# Reading the interface of a minibinder, mutation by mutation

The target is a DUF4240 domain-containing protein from Muricauda sp. SCSIO 64092.

Target sequence: MEQENNKDFVHYAEMDETTFWKLIDESRTYSSEINDWFDRLGDLLRKLSPKQIVGFRLTMDRLRSGLKYSIISYLDFDGLPEDQRPSGYAIECFIISMGRERYYSIKDRVSEFFNPSNDTWALESVYRYEKFDQSSEIFQEKTGENPDKYIEAYHRLEELEQNKEQDNDQEMEQ

Starting binder sequence: MTPAARRLKAFLEVLGLDDGLVAFFDEMFENLFRRAEERGEPASEDTIEAYEAYLEVKNRYEQ

Co-folded model of the target and the binder:
Amino acid sequence: MEQENNKDFVHYAEMDETTFWKLIDESRTYSSEINDWFDRLGDLLRKLSPKQIVGFRLTMDRLRSGLKYSIISYLDFDGLPEDQRPSGYAIECFIISMGRERYYSIKDRVSEFFNPSNDTWALESVYRYEKFDQSSEIFQEKTGENPDKYIEAYHRLEELEQNKEQDNDQEMEQ
Amino acid sequence: MTPAARRLKAFLEVLGLDDGLVAFFDEMFENLFRRAEERGEPASEDTIEAYEAYLEVKNRYEQ
């Protein structure tokens, strides 16, 4: 039997998207420095329960996966240190950090506005968004556990439900 | 105008600015120019043209 803590096992689910965007908007409170934004989001996340923190991360993951960019290359930069090139994750975090309206405005056409492999002005700051979402660190502070296994279990259950539904459909058609 | 400056201008015209994005772009350009100065190199044409496009949009936003 799995070694799960049943009294600490909480049904994990995505955070309500309106609530998610309120947290993002609150983290963008006026500041003259980008690092203050990440600290502010971290402070907001520290006020949440562990269940809410996982919910935040699940909504974040779905919104990241909804971004469509077909022409972004991170490996063509000549002469730049590799640790200063924005990852796809950092780019996705940056877009989400701009809020709900801006996210939905460009989610289907990211490459029209942003190509980090060719936009040297973007490299200086966008790579920093690798650290935008501090939810894993904060979850660990509160619980002593890494949230990744709960997130992976959530996605695995979704995959199994899809495969089960697909297999049943196939059996009925035969 | 360089392709990067065109993309930045299109980004700003479609998405608009708010106080947070102004802070982001102000710090970004300050860092890019500081790094060029520290290397003893002029800022690239791409950086200069992107900055000029940004300032054009920023000036409209702040009026």
């Amino acid at each position: 039997m799995e070694q799960e803590n049943n009294k600490d096992f909480v049904h994990y689910a995505e955070m309500d998207e309106t609530t998610f965007w309120k947290l993002i908007d609150e983290s963008r409170t006026y500041s003259s420095e980008i690092n203050d934004w990440f600290d502010r989001l971290g402070d907001l996340l520290r006020k949440l329960s562990p269940k809410q923190i996982v919910g935040f991360r699940l909504t974040m993951d779905r919104l990241r996966s909804g971004l469509k960019y077909s022409i972004i290359s991170y490996l063509d930069f000549d002469g730049l240190p590799e640790d200063q090139r924005p990852s796809g994750y950092a780019i996705e975090c940056f877009i989400i950090s701009m809020g709900r309206e801006r996210y939905y405005s460009i989610k289907d056409r990211v490459s029209e506005f942003f190509n980090p492999s060719n936009d040297t002005w973007a490299l200086e700051s966008v790579y920093r968004y690798e650290k935008f979402d501090q939810s894993s660190e904060i979850f660990q502070e509160k619980t002593g556990e890494n949230p990744d296994k709960y997130i992976e279990a959530y996605h695995r259950l979704e995959e199994l439900e899809q495969n089960k539904e697909q297999d049943n459909d196939q059996e009925m058609e035969q | 105008m360089t392709p990067a400056a065109r993309r930045l201008k299109a980004f700003l015209e479609v998405l608009g600015l708010d106080d947070g994005l102004v802070a982001f772009f102000d710090e970004m350009f300050e860092n890019l120019f500081r790094r060029a100065e520290e290397r003893g190199e002029p800022a690239s044409e791409d950086t200069i043209e992107a900055y000029e496009a940004y300032l054009e949009v920023k000036n409209r936003y702040e009026q």

Every structure and binding effect here is computed rather than measured, so treat each as an informed guess.

## The first helix and the loop beyond it

Binder Asp18, in the loop, forms salt bridges with target Arg28 and Arg102. Suppose p.Asp18Met were present: would this be a poorer binder?

Prediction: Yes, a far poorer one. No reliable binding pose emerges, probably because neutral methionine cannot balance the arginines' charge. The starting design remains the incumbent, the best so far, on which each design builds until a better one replaces it.

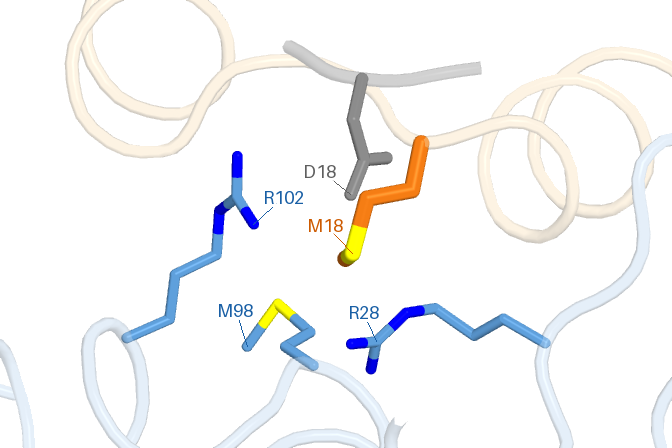
Mutation p.Asp18Met, with the old side chain gray, the new one orange, and target Arg28, Met98 and Arg102 blue. Here and below, any dashes link polar atoms that lie close in one sampled model; only those that persist from model to model count as bonds in the text.

In the binder's first helix, Ala4 touches target Asp119 and hydrogen-bonds through its backbone to target Trp121. Binder Arg7 pairs with target Asp119 and lies against target Phe113 and Asn115. May I ask whether p.Ala4Pro + p.Arg7Asn is bad news for binding?

Prediction: Yes, it is bad news. The proline shifts to target Thr120, and the asparagine only grazes the surface. The lost salt bridge and proline's constrained backbone may both contribute.

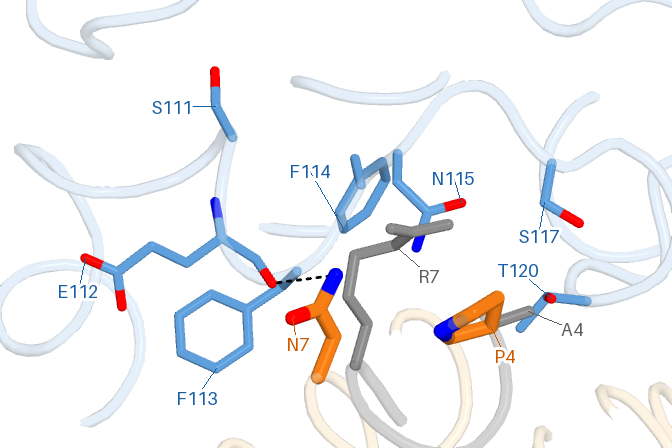
Mutations p.Ala4Pro + p.Arg7Asn beside target Glu112, Phe113, Asn115 and Thr120.

Binder Ala4 meets target Asp119 and Trp121, and binder Phe25 reaches that same tryptophan from the second helix. Tell me, does p.Ala4Pro + p.Phe25Arg affect binding?

Prediction: It seems to, and binding weakens sharply. The binder cannot be placed with confidence. A charge probably suits the tryptophan's surroundings less than an aromatic ring does, though the proline may share the blame.

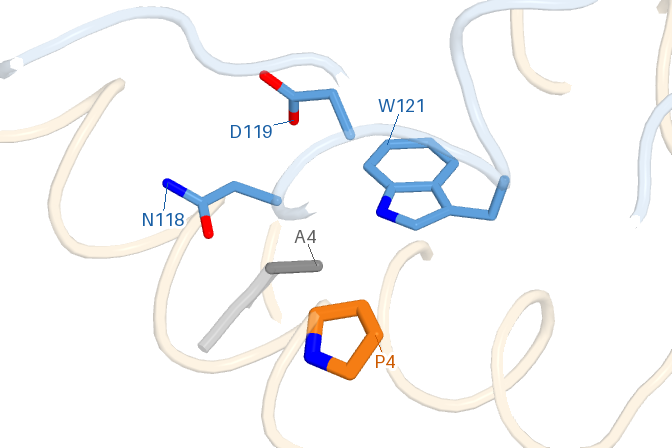
Mutation p.Ala4Pro near target Asn118, Asp119 and Trp121.

Binder Leu15 ends the first helix against target Met98, Arg102 and Ile106, with a backbone hydrogen bond to the arginine. Does the p.Leu15Ile design still hold on as well?

Prediction: Yes, and even better, so it becomes the incumbent. Isoleucine keeps the contacts with target Met98 and Arg102 but loses target Ile106. Its branching may fit better, but the contacts alone do not explain the gain.

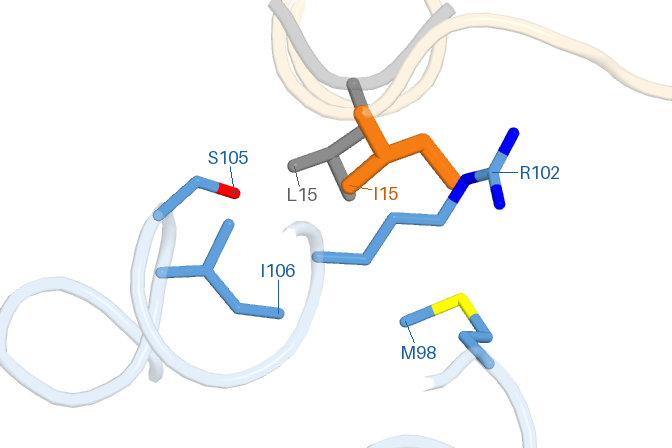
Mutation p.Leu15Ile among target Met98, Arg102, Ser105 and Ile106.

## The faces of the paired helices

In the binder's second helix, Glu27 forms a salt bridge with target Arg128, and Leu32 rests on target Trp121 and Glu124. Could p.Glu27Met + p.Leu32Phe boost affinity?

Prediction: No, binding likely stays level, and neither mutation is kept. The methionine finds target Ile34 and Trp37, and the phenylalanine finds target Thr120. New packing may simply offset what is lost.

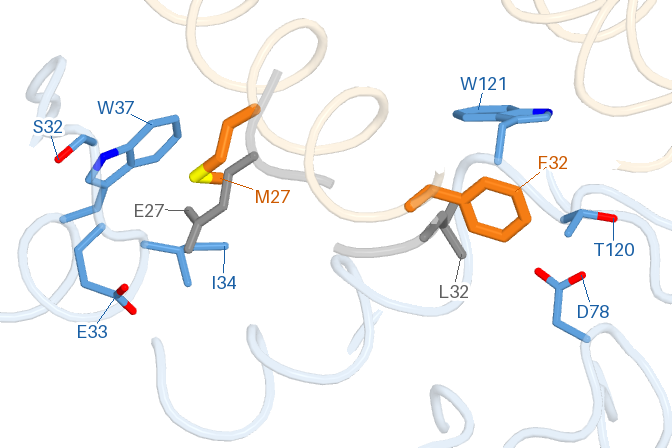
Mutations p.Glu27Met + p.Leu32Phe with target Ile34, Trp37, Thr120 and Trp121.

Binder Phe11 nestles among target Phe94, Met98, Phe113 and Phe114, and binder Val14 also touches target Phe113. Would you expect p.Phe11Met + p.Val14Asn to bind less well than the incumbent?

Prediction: Yes, much weaker binding is expected. The methionine retains only target Phe113 and Phe114. The asparagine still touches target Phe113 and adds hydrogen bonds to target Ser105 and Arg109. These may not repay the cost of stripping water from an amide beside a greasy patch, though neither mutation is tested alone.

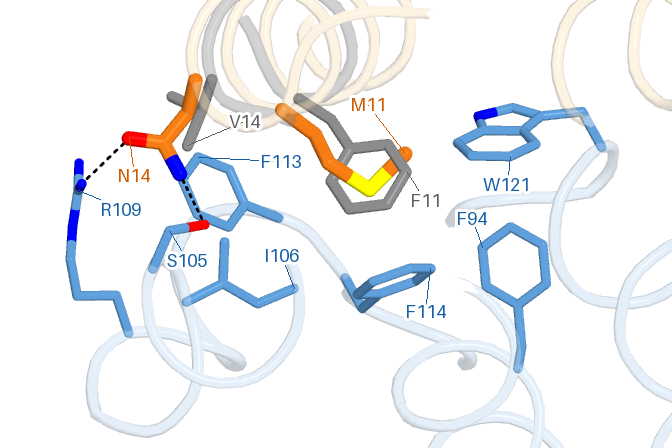
Mutations p.Phe11Met + p.Val14Asn with target Phe94, Ser105, Arg109, Phe113 and Phe114.

Binder Ala23, in the second helix, touches target Ser32, while binder Glu27 pairs with target Arg128. Suppose p.Ala23Val + p.Glu27Arg were present: would binding be poorer?

Prediction: No, about as good as before, so the incumbent stays. The valine adds target Tyr30, and the arginine bonds to the backbone of target Ser32 and pairs with target Glu33. One salt bridge apparently stands in for another.

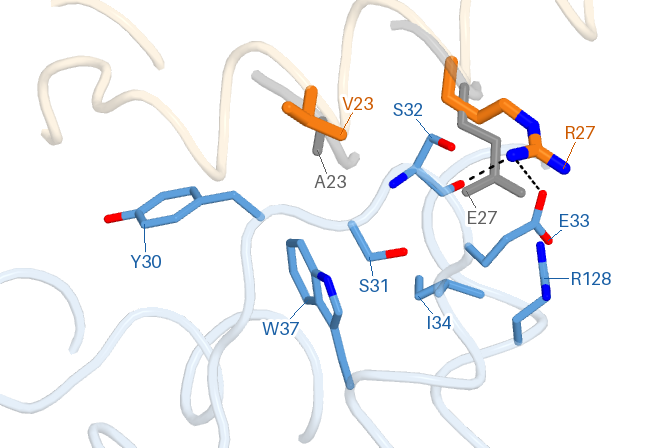
Mutations p.Ala23Val + p.Glu27Arg near target Tyr30, Ser32, Glu33 and Arg128.

In the incumbent, Ala4 has no steady partner, and Gly20, early in the second helix, only brushes target Arg28, Thr29, Tyr30 and Trp37. May I ask whether p.Ala4Ser + p.Gly20Ala is bad news?

Prediction: No, it is good news, and both mutations join the incumbent. The serine settles against target Asp119 and the alanine against target Trp37. Both may fill small gaps, and alanine favors a helix more than glycine does, but the credit cannot be divided.

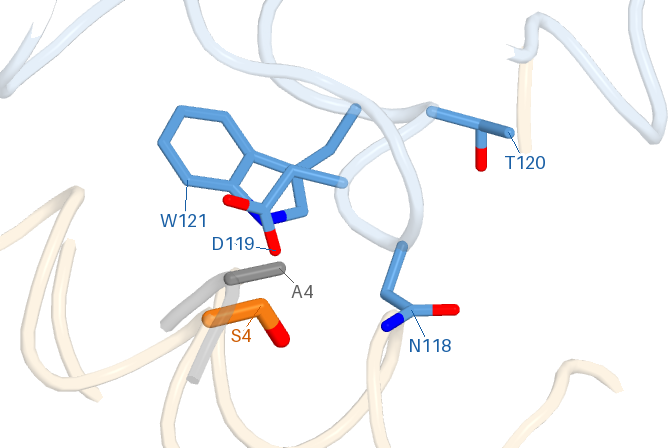
Mutation p.Ala4Ser beside target Asn118, Asp119, Thr120 and Trp121.

## Around target Met98, Arg102 and Phe113

Binder Phe11 now touches target Met98, Phe113 and Phe114, and the backbone of binder Gly16, in the loop, bonds to target Arg102. Tell me, does p.Phe11Tyr + p.Gly16Gln affect binding?

Prediction: It seems to, and binding weakens. The backbone bond survives, while tyrosine trades target Met98 for target Phe94 and Ile106. Its hydroxyl may sit poorly among these nonpolar groups, or the loop may miss glycine's flexibility.

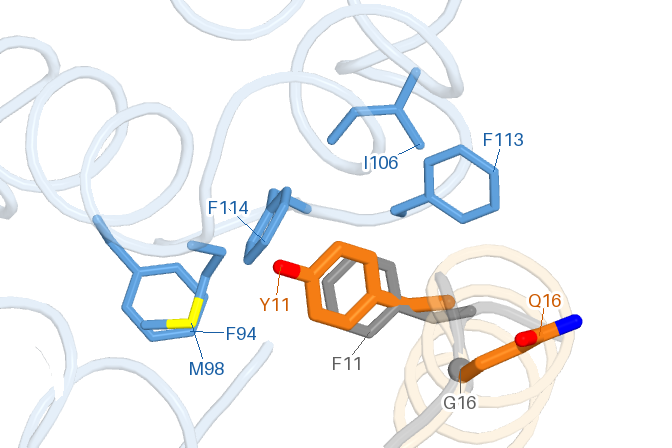
Mutations p.Phe11Tyr + p.Gly16Gln with target Phe94, Met98, Ile106, Phe113 and Phe114.

Binder Ser4 leans on target Asp119, and binder Ile15 on target Met98 and Arg102. Does p.Ser4Val + p.Ile15Leu hold on as well as before?

Prediction: No, it holds on less well. The valine moves to target Trp121, and the leucine regains target Ile106. Undoing the earlier gain from isoleucine plausibly costs something, and valine may suit the polar site less than serine.

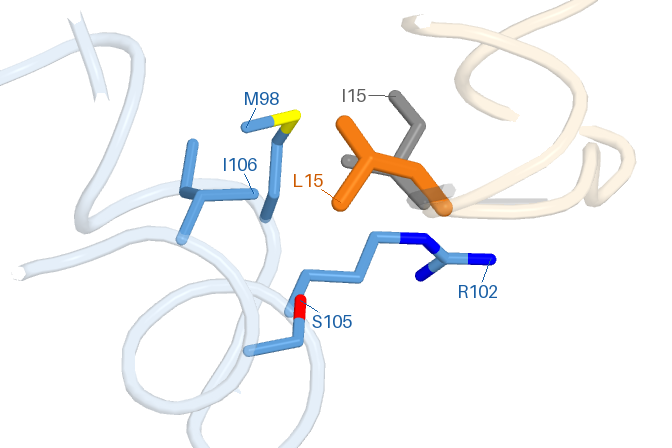
Mutation p.Ile15Leu among target Met98, Arg102, Ser105 and Ile106.

Binder Leu17, in the loop, scarcely reaches target Arg102. Binder Arg35, in the second helix, hydrogen-bonds to target Gln84 and forms a salt bridge with target Glu124. Could p.Leu17Tyr + p.Arg35His boost affinity?

Prediction: No, it likely reduces binding greatly. The tyrosine remains peripheral, and the histidine offers only a hydrogen bond to target Glu124. The lost charge pair is a likely cause, although a bulkier loop residue may also disturb its neighbors.

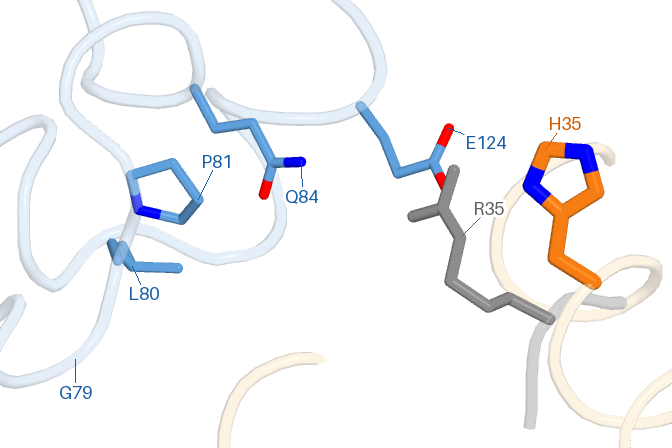
Mutation p.Arg35His near target Pro81, Gln84 and Glu124.

Return to binder Phe11, against target Met98, Phe113 and Phe114. Would you expect p.Phe11Leu to bind less well than the incumbent?

Prediction: No, comparable binding is expected, and phenylalanine stays. Leucine keeps target Phe113 and Phe114 while giving up target Met98. This lone mutation suggests that a suitably shaped hydrophobic side chain is enough here, even without a ring.

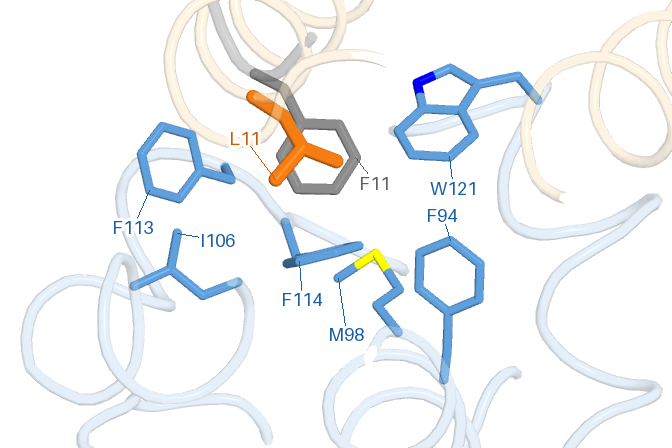
Mutation p.Phe11Leu among target Phe94, Met98, Phe113 and Phe114.

Binder Ala10 just skims target Phe113, while binder Leu21, in the second helix, fits against target Phe94, Met98 and Arg102. Suppose p.Ala10Arg + p.Leu21Ser were present: would this be a poorer binder?

Prediction: Yes, a far poorer one. The arginine lies along target Phe113, but the serine loses leucine's partners and hardly reaches target Arg28. An emptied hydrophobic site is the likeliest reason, though the arginine is not ruled out.

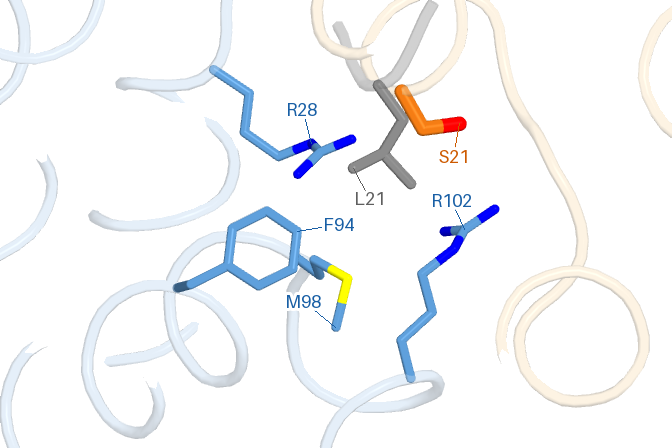
Mutation p.Leu21Ser with target Arg28, Phe94, Met98 and Arg102.

## From target Trp121 across to Phe94

Binder Leu8, in the first helix, and binder Ala50, in the third, both touch target Trp121. May I ask whether p.Leu8Val + p.Ala50Trp is bad news?

Prediction: Yes, it is bad news. The valine keeps its partner, and the new tryptophan spreads over target Asp119, Thr120 and Trp121. More contact need not mean a better fit: the large ring may crowd this stretch.

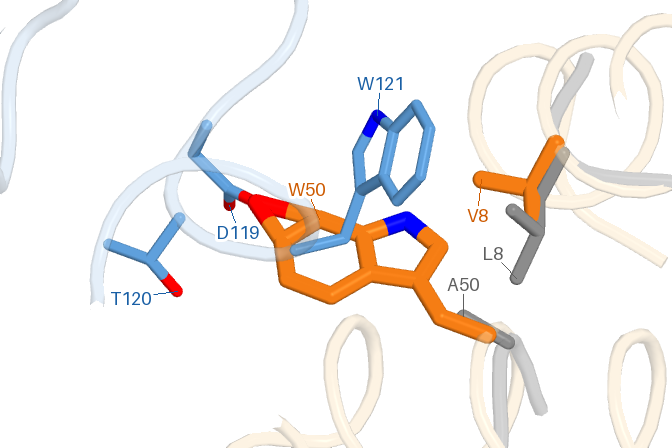
Mutations p.Leu8Val + p.Ala50Trp around target Asp119, Thr120 and Trp121.

Binder Arg7 forms a salt bridge with target Asp119, and binder Leu21 sits against target Phe94, Met98 and Arg102. Tell me, does p.Arg7Gln + p.Leu21His affect binding?

Prediction: It seems to, and binding weakens severely. With no trustworthy pose, there are no new contacts to read. Removing a charge pair and making a hydrophobic site more polar could each be costly.

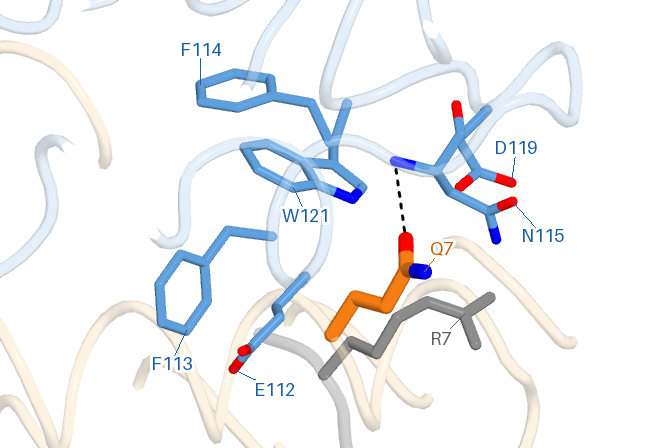
Mutation p.Arg7Gln near target Phe113, Asn115, Asp119 and Trp121.

Binder Phe11 contacts target Met98, Phe113 and Phe114, while binder Asn31, in the second helix, hydrogen-bonds to target Glu124. Does p.Phe11Pro + p.Asn31Tyr still hold on as well?

Prediction: No, it holds on far less well, and no convincing complex forms. Proline probably disrupts the first helix while removing hydrophobic bulk. The tyrosine's share is unknown.

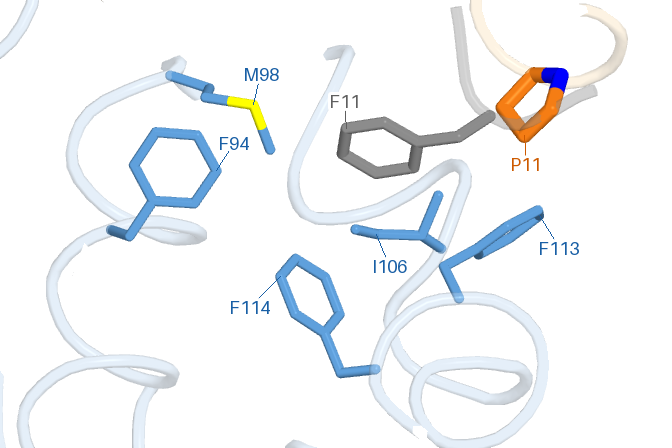
Mutation p.Phe11Pro, laid onto the earlier design's pose, with target Phe94, Met98, Phe113 and Phe114.

In the binder's second helix, Ala23 now touches target Trp37, and Phe24 lies among target Ile34, Trp37, Phe94, Ser125 and Tyr129. Could p.Ala23Asn + p.Phe24His boost affinity?

Prediction: Yes, it likely does, and both mutations join the incumbent. The asparagine meets target Ser32. The histidine stays against target Phe94, Ser125 and Tyr129 and hydrogen-bonds to that serine and tyrosine. A polar ring plausibly suits a pocket lined with hydroxyls, though the asparagine may contribute too.

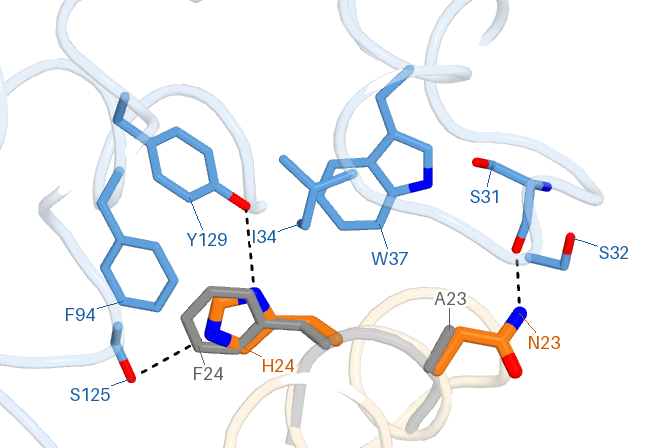
Mutations p.Ala23Asn + p.Phe24His with target Ser32, Trp37, Phe94, Ser125 and Tyr129.

Binder Leu8 still rests on target Trp121. Would you expect p.Leu8Val alone to bind less well than the incumbent?

Prediction: No, comparable binding is expected, and leucine stays. The shorter valine still reaches the tryptophan. This points to p.Ala50Trp as the trouble in the earlier pair, although the incumbent has changed since then.

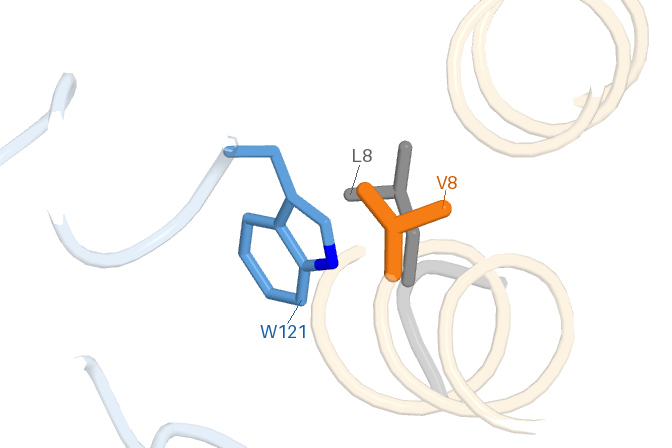
Mutation p.Leu8Val beside target Trp121.

Binder Ser4 now hydrogen-bonds to target Asp119 and Trp121, and binder Leu32 touches target Thr120 and Glu124. Suppose p.Ser4Tyr + p.Leu32Met were present: would this be a poorer binder?

Prediction: Yes, a poorer one. The tyrosine moves to target Asn118 and the methionine to target Trp121. Serine's hydrogen bonds vanish, as does the one between binder His24 and target Ser125, which may together explain the decline.

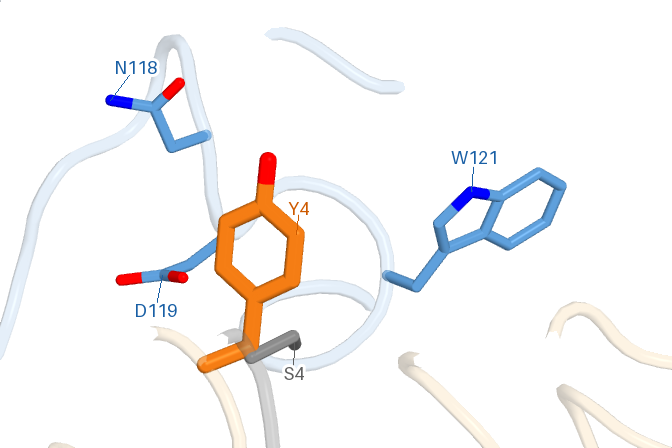
Mutation p.Ser4Tyr near target Asn118, Asp119 and Trp121.

## The whole interface

The best design carries p.Ala4Ser + p.Leu15Ile + p.Gly20Ala + p.Ala23Asn + p.Phe24His. Its interface is modelled with confidence, and it is predicted to bind far better than the starting design.

Final binder sequence: MTPSARRLKAFLEVIGLDDALVNHFDEMFENLFRRAEERGEPASEDTIEAYEAYLEVKNRYEQ

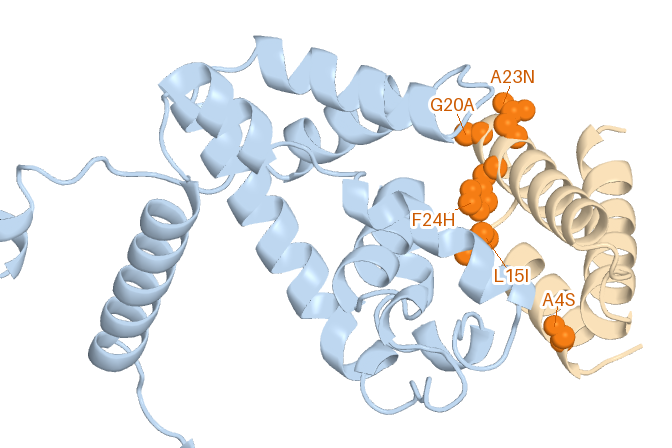
The final complex, with the target pale blue, the binder pale orange and the side chains that differ from the start as orange spheres.

So what does this target want? The predictions favor a hydrophobic center, with binder positions 11, 14, 15 and 21 covering the patch around target Met98 and Phe113. Phenylalanine or leucine serves at 11, valine at 14 and leucine at 21, while isoleucine outdoes leucine at 15. Target Trp121 is covered by binder Phe25, Met28 and Phe29, with leucine or valine at 8.

Around that center, they favor matched charges: binder Asp18 for target Arg28 and Arg102, binder Arg7 for target Asp119, and binder Arg35 for target Glu124. Of these, only the aspartate is tested alone. They also favor small residues, binder Ser4 together with Ala20, and the hydrogen-bonding ring of binder His24 together with Asn23. Binder position 27 appears tolerant.

The predictions argue against neutralizing those charges and, on the evidence of paired mutations, against proline in the first helix, polar groups in the hydrophobic center, and bulky side chains at binder positions 4 and 50.